# Mutating a nanobody against a bacterial Pleckstrin homology domain-containing protein

Target sequence: MLLLTLDGEIINLDRMAIIDTASLNVYARQGMGERGIVLGSYDSESRCYDVIANIFDCYRKNEKAYIMPK

Starting nanobody (both chains are numbered sequentially): EVQLVESGGGLVQPGGSLRLSCAASGGTSDINVMGWFRQAPGKEREFVAAINMDTGSTAYADSVKGRFTISADNSKNTAYLQMNSLKPEDTAVYYCAKFYEGPSIDWGQGTLVTVSS

Co-folded model of the target and the binder:
Amino acid sequence: MLLLTLDGEIINLDRMAIIDTASLNVYARQGMGERGIVLGSYDSESRCYDVIANIFDCYRKNEKAYIMPK
Amino acid sequence: EVQLVESGGGLVQPGGSLRLSCAASGGTSDINVMGWFRQAPGKEREFVAAINMDTGSTAYADSVKGRFTISADNSKNTAYLQMNSLKPEDTAVYYCAKFYEGPSIDWGQGTLVTVSS
């Protein structure tokens, strides 16, 4: 699934192994111990988890692309 | 409603070049990302290339890297796909795509590209 980050970068989630959150940022990583790409930043941990859940739902449904919400 | 006006395509010999165009008009999205997917007979629609027309950020499928170049003309709200060194496996219907927040995509009508001797 193609993803547009909030910073306007286009990434391919099919090459990512991990999506997680820390410090109110949502990250994608290619593997354990690798630097993350910031997908977006939000005003609460709850919002970050909601966005991660939405990304997972879209990925499971075989959606072709995802634009990170503001 | 967004309207996607596609042009280009056709029949070309292996090693040849084509340029696809897609002009967007209308719509209400603040998001300015456009690209192409392609679908060969009996296969799923696959990603080809995309551009963020505001930042210039690009992404390509591995199968087209180094041969295809996506670009944009923001004054015309138009994306272009320059396809060089075309191969028979590039034969497909190429769909222009405009991306929206979340999983939403608007699709063009499709443009046939045939690479054959």

Every structure and outcome here is a computed prediction, with no laboratory measurement behind it.

## Trial 1: Ser57, Tyr100 and Glu101

The nanobody takes three mutations: serine 57 to glutamine in CDR2, and tyrosine 100 to phenylalanine and glutamate 101 to glycine in CDR3. Ser57 hydrogen-bonds to the backbone of target Ile10, and Tyr100 grazes target Ile67. Glu101 rests on target Pro69 and hydrogen-bonds to the Lys70 backbone.

Predicted affinity falls, and no reliable binding arrangement emerges. Losing the Glu101 side chain may contribute, but the effects cannot be separated. The starting design remains the parent sequence.

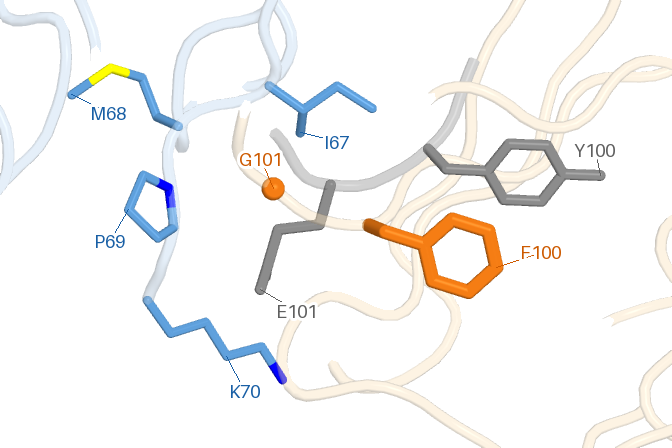
Glutamate 101 to glycine and tyrosine 100 to phenylalanine near target Ile67, Pro69 and Lys70, with old side chains gray, new ones orange and target residues blue. In every panel, a dashed line is a polar contact in that particular model; the text counts only contacts that most of the models share.

## Trial 2: Ala50, Phe99 and Ile105

This trial combines alanine 50 to tryptophan, phenylalanine 99 to leucine and isoleucine 105 to tryptophan. On the target, Ala50 brushes Leu2 and Ile10, Phe99 lies against Leu2, Ala65 and Ile67, and Ile105 meets Lys64 and Ala65.

The combination is predicted to impair binding and is dropped. Its placement is uncertain; the tryptophans may crowd the interface, or leucine may underfill it.

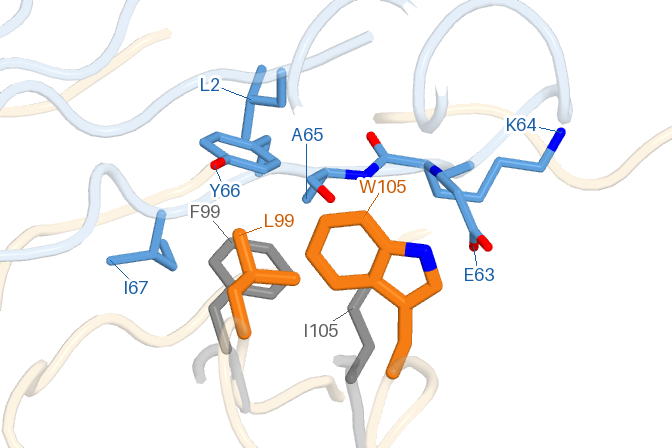
Phenylalanine 99 to leucine and isoleucine 105 to tryptophan, overlaid on the parent's pose near target Leu2, Lys64, Ala65 and Ile67.

## Trial 3: Ala50

The mutation is alanine 50 to proline, at the start of CDR2, where alanine only skims target Leu2 and Ile10.

Predicted affinity rises, and this variant becomes the parent sequence. Pro50 presses against both residues, suggesting that its compact, nonpolar ring fills a small gap. Binder Ala59 loosens from target Ile10, while framework Glu44 and Arg45 gain hydrogen bonds to target Asn62 and Lys64, respectively.

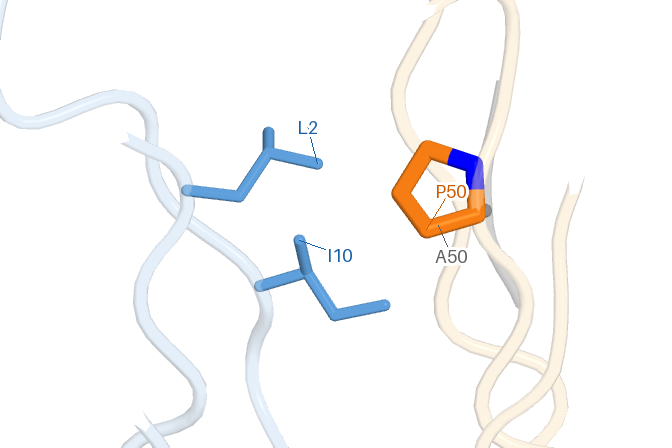
Alanine 50 to proline beside target Leu2 and Ile10.

## Trial 4: Ala59

Next comes alanine 59 to tyrosine, at a CDR2 position now in only faint contact with target Ile10.

The variant is expected to be a much stronger binder and is carried forward. Tyr59 spreads across target Leu2, Ile10, Ile11 and Asn12. Its broad ring probably buries strand surface beyond a methyl group's reach.

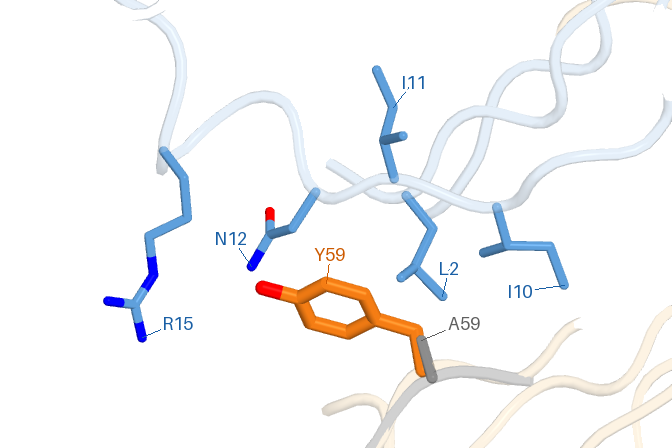
Alanine 59 to tyrosine near target Leu2, Ile10, Ile11 and Asn12.

## Trial 5: Ser104

In CDR3, the mutation is serine 104 to lysine. The serine has no lasting contact with the target.

Predicted affinity holds steady, so the parent sequence stays. The lysine likewise finds no partner for its charge.

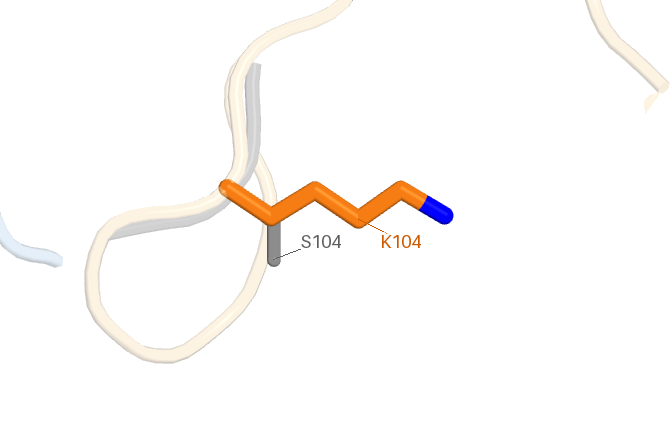
Serine 104 to lysine, with no target residue near enough to draw.

## Trial 6: Val33, Thr55 and Ser104

Serine 104 to lysine returns alongside valine 33 to leucine and threonine 55 to lysine. Val33, in CDR1, touches target Leu4, while Thr55, in CDR2, hydrogen-bonds to the backbone of target Gly8.

Predicted binding is essentially unchanged, and the set is not kept. Leu33 adds target Ile10. Lys55 lies against target Gly8, hydrogen-bonds to the Asp7 backbone and forms a salt bridge with Glu9. These gains may be offset as binder Ser57 loses its bond to target Ile10 and Tyr59 leaves target Leu2.

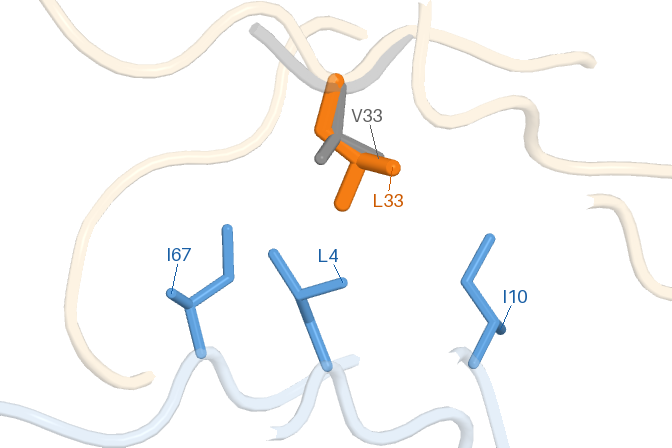
Valine 33 to leucine near target Leu4, Ile10 and Ile67.

## Trial 7: Asp54

Aspartate 54 to glutamate lengthens a CDR2 side chain that does not consistently reach the target.

The mutation leaves predicted affinity about level and is set aside. Glu54 stays out of contact too. The bond from binder Ser57 to target Ile10 disappears, apparently at little cost.

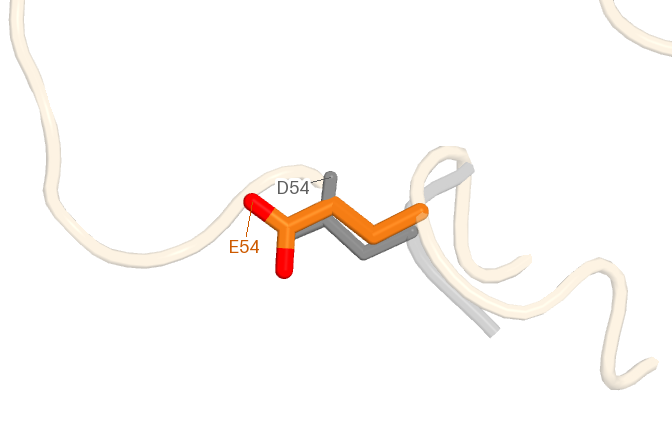
Aspartate 54 to glutamate, with no target residue within drawing range.

## Trial 8: Asn52, Thr55 and Gly102

The mutations are asparagine 52 to proline, threonine 55 to proline and glycine 102 to histidine. Asn52 and Thr55 hydrogen-bond to the backbone of target Gly8, while Gly102 bonds backbone to backbone with target Ile67.

Together they are predicted to destabilize the complex severely and are discarded. No dependable pose results. Proline cannot donate hydrogen bonds and histidine restricts the backbone more than glycine, so either loop could be responsible.

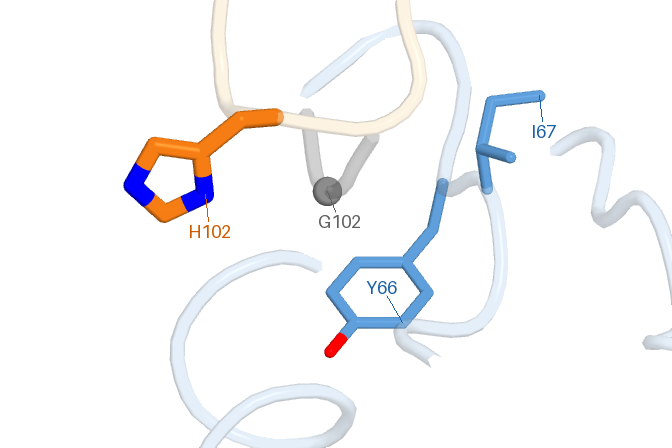
Glycine 102 to histidine, overlaid on the parent's pose beside target Tyr66 and Ile67.

## Trial 9: Gly102

Glycine 102 to leucine adds a branched side chain where the CDR3 backbone bonds to target Ile67.

Predicted affinity falls, and glycine stays. Leu102 merely grazes Ile67, without the hydrogen bond. Binder Glu101 and Pro103 lose target Pro69 and Cys58, respectively, suggesting a displaced loop. New contacts from binder Phe47 and Phe99 do not appear to compensate.

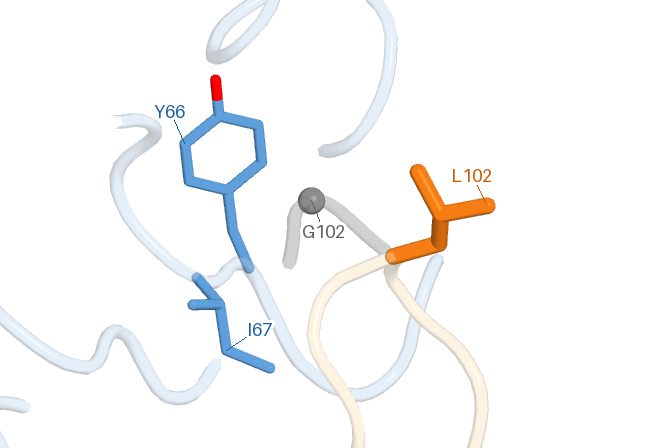
Glycine 102 to leucine beside target Tyr66 and Ile67.

## Trial 10: Ile31, Pro50 and Phe99

This variant carries isoleucine 31 to leucine, proline 50 to aspartate and phenylalanine 99 to tyrosine. On the target, Ile31 contacts Ile67, Pro50 covers Leu2 and Ile10, and Phe99 meets Ala65 and Ile67.

A far weaker binder is expected, so the parent sequence stands. The variant cannot be placed with confidence. Burying a charge or hydroxyl against nonpolar residues is plausibly costly, though no mutation is tested alone.

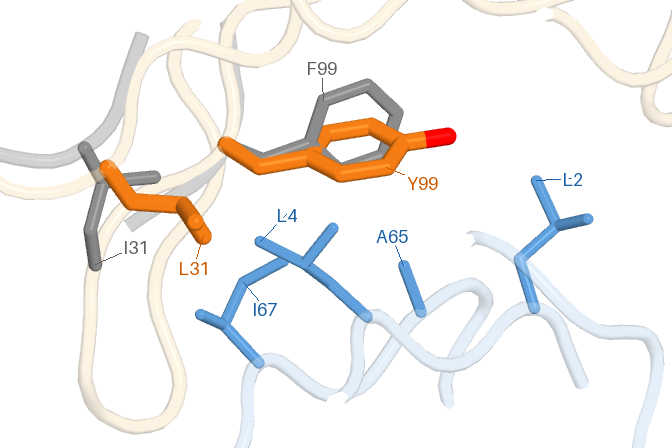
Phenylalanine 99 to tyrosine and isoleucine 31 to leucine, overlaid on the parent's pose near target Leu2, Leu4, Ala65 and Ile67.

## Trial 11: Ser57

Serine 57 to histidine replaces a residue that hydrogen-bonds to the backbone of target Ile10.

There is little change in predicted affinity, and serine is retained. His57 preserves the bond and leans on target Glu9 and Ile10, while binder Tyr59 slips off target Leu2. The site seems to tolerate a ring without rewarding it.

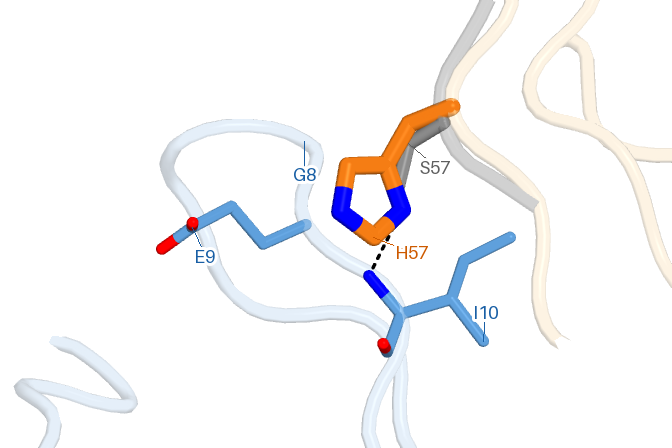
Serine 57 to histidine along target Gly8, Glu9 and Ile10.

## Trial 12: Ile31, Met53 and Thr55

Isoleucine 31 to valine and methionine 53 to alanine accompany threonine 55 to lysine. Ile31 touches target Ile67, Met53 has no steady partner, and Thr55 bonds to the backbone of target Gly8.

The trio is predicted to improve binding and becomes the parent sequence. Val31 contacts target Leu4 as well as Ile67, and Ala53 remains free. Lys55 rests on target Gly8, bonds to the Asp7 backbone and forms salt bridges with Asp7 and Glu9. Binder Ser57 switches its backbone partner from target Ile10 to Gly8, and Tyr59 loses target Leu2.

Charge pairing may help, but Lys55 also appears in the neutral trial 6, so credit belongs to the combination.

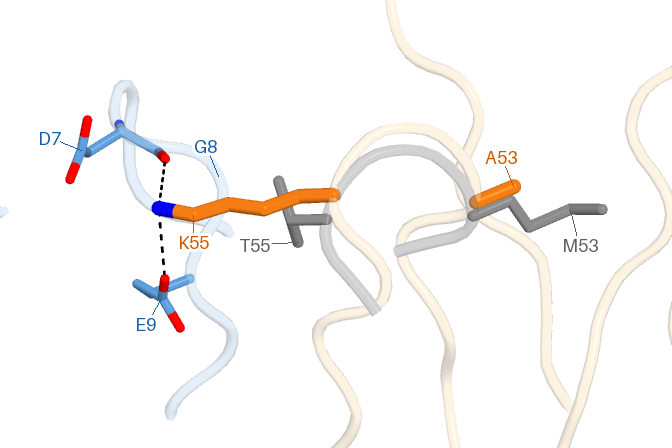
Threonine 55 to lysine and methionine 53 to alanine near target Asp7, Gly8 and Glu9.

## Trial 13: Phe99

Phenylalanine 99 to tryptophan enlarges the CDR3 ring lying against target Ala65 and Ile67.

Predicted affinity falls sharply, and the mutation is rejected. Trp99 touches the same residues, so the contacts do not explain the drop. The larger ring may fit only with strain.

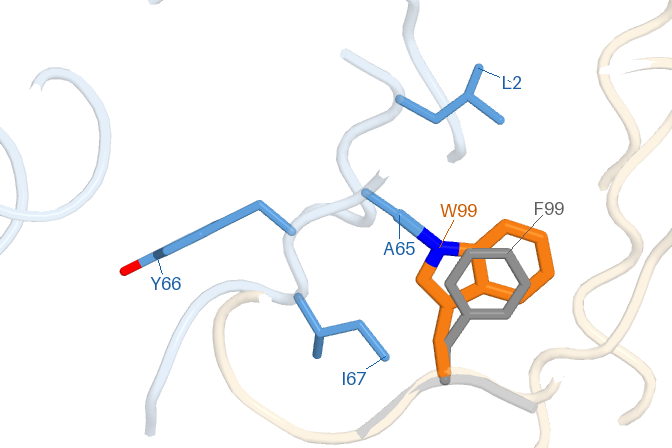
Phenylalanine 99 to tryptophan near target Leu2, Ala65 and Ile67.

## Trial 14: Pro50, Tyr59 and Gly102

Here proline 50 to serine joins tyrosine 59 to glutamate and glycine 102 to asparagine. On the target, Pro50 meets Leu2 and Ile10, Tyr59 covers Ile10 through Asn12, and Gly102 bonds to the Ile67 backbone.

The set is predicted to impair binding greatly and is not adopted. No trustworthy pose is found. Losing nonpolar coverage and glycine's flexibility could both contribute.

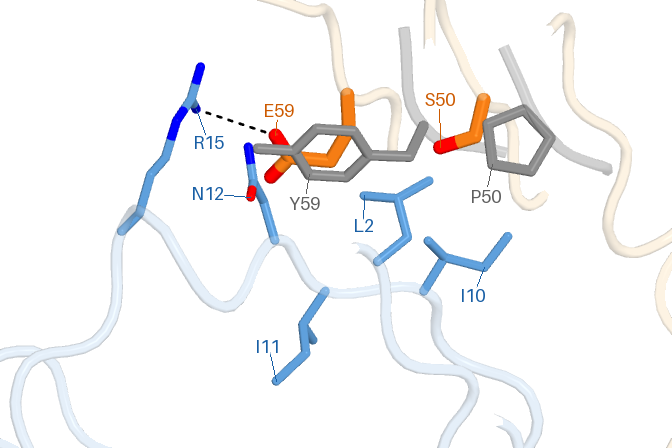
Tyrosine 59 to glutamate and proline 50 to serine near target Leu2, Ile10, Ile11 and Asn12.

## Trial 15: Gly102

Glycine 102 to alanine adds just a methyl group at the backbone link to target Ile67.

This is predicted to destabilize the complex strongly, so glycine remains. Ala102 makes no steady contact. Binder Phe99 shifts from target Ile67 to Leu2, Glu101 leaves target Pro69, and Glu44 loses its salt bridge with target Lys64. Since both alanine and leucine break the backbone bond, the loop probably needs a conformation or close approach that glycine allows.

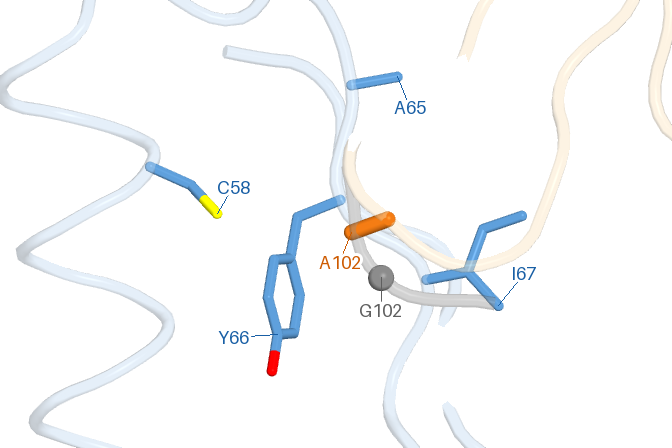
Glycine 102 to alanine near target Cys58, Ala65, Tyr66 and Ile67.

## Trial 16: Pro103

Proline 103 to glycine removes a CDR3 ring nestled against target Cys58, Glu63 and Tyr66.

The variant is expected to be a weaker binder and is dropped. Gly103 only brushes that surface, although binder Glu101 regains its bond to the backbone of target Lys70. Proline likely supplies both packing and loop rigidity.

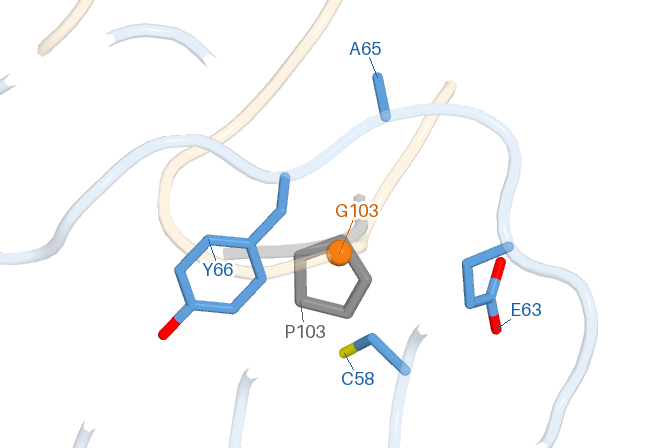
Proline 103 to glycine near target Cys58, Glu63, Ala65 and Tyr66.

## The best design and what the target favors

The best design comes from trial 12. It carries Val31, Pro50, Ala53, Lys55 and Tyr59 and is expected to bind far more strongly than the starting nanobody, though its modelled interface is only moderately certain.

Final sequence: EVQLVESGGGLVQPGGSLRLSCAASGGTSDVNVMGWFRQAPGKEREFVAPINADKGSTYYADSVKGRFTISADNSKNTAYLQMNSLKPEDTAVYYCAKFYEGPSIDWGQGTLVTVSS

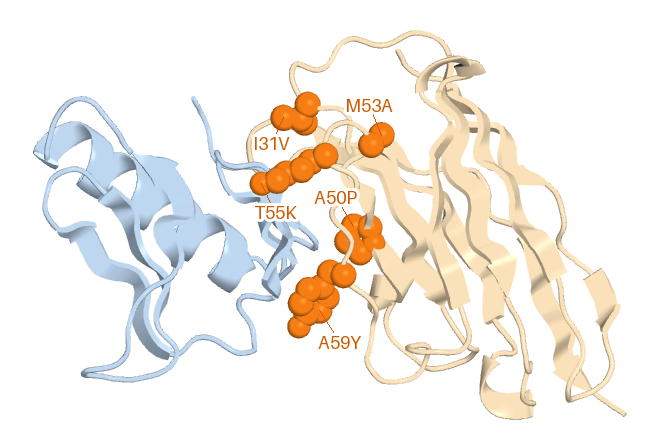
The whole final complex, with the target pale blue, the binder pale orange and side chains that differ from the start as orange spheres.

Along the target's N-terminal strands, the predictions favor nonpolar coverage: compact Pro50 against Leu2 and Ile10, aromatic Tyr59 across Ile10 to Asn12, and valines 31 and 33 against Leu4. The target's acidic Asp7–Glu9 turn appears to suit hydrogen-bond donors at binder positions 52 and 57 and lysine at 55, whose individual benefit is unresolved.

Along the target's C-terminal strand, they favor Phe99 against Ala65 and Ile67, Gly102 for the backbone bond to Ile67, and Pro103 against Cys58, Glu63 and Tyr66. Framework Glu44 and Asp62 pair with target Lys64 and Arg15, though neither is mutated in these trials.

The predictions argue against any side chain at binder position 102, tryptophan at 99 and glycine at 103. Polar replacements at 50 and 59 also look unfavorable, but are tested only in combinations. The changes tried at 54 and 104, which lack steady target contact, bring no predicted gain.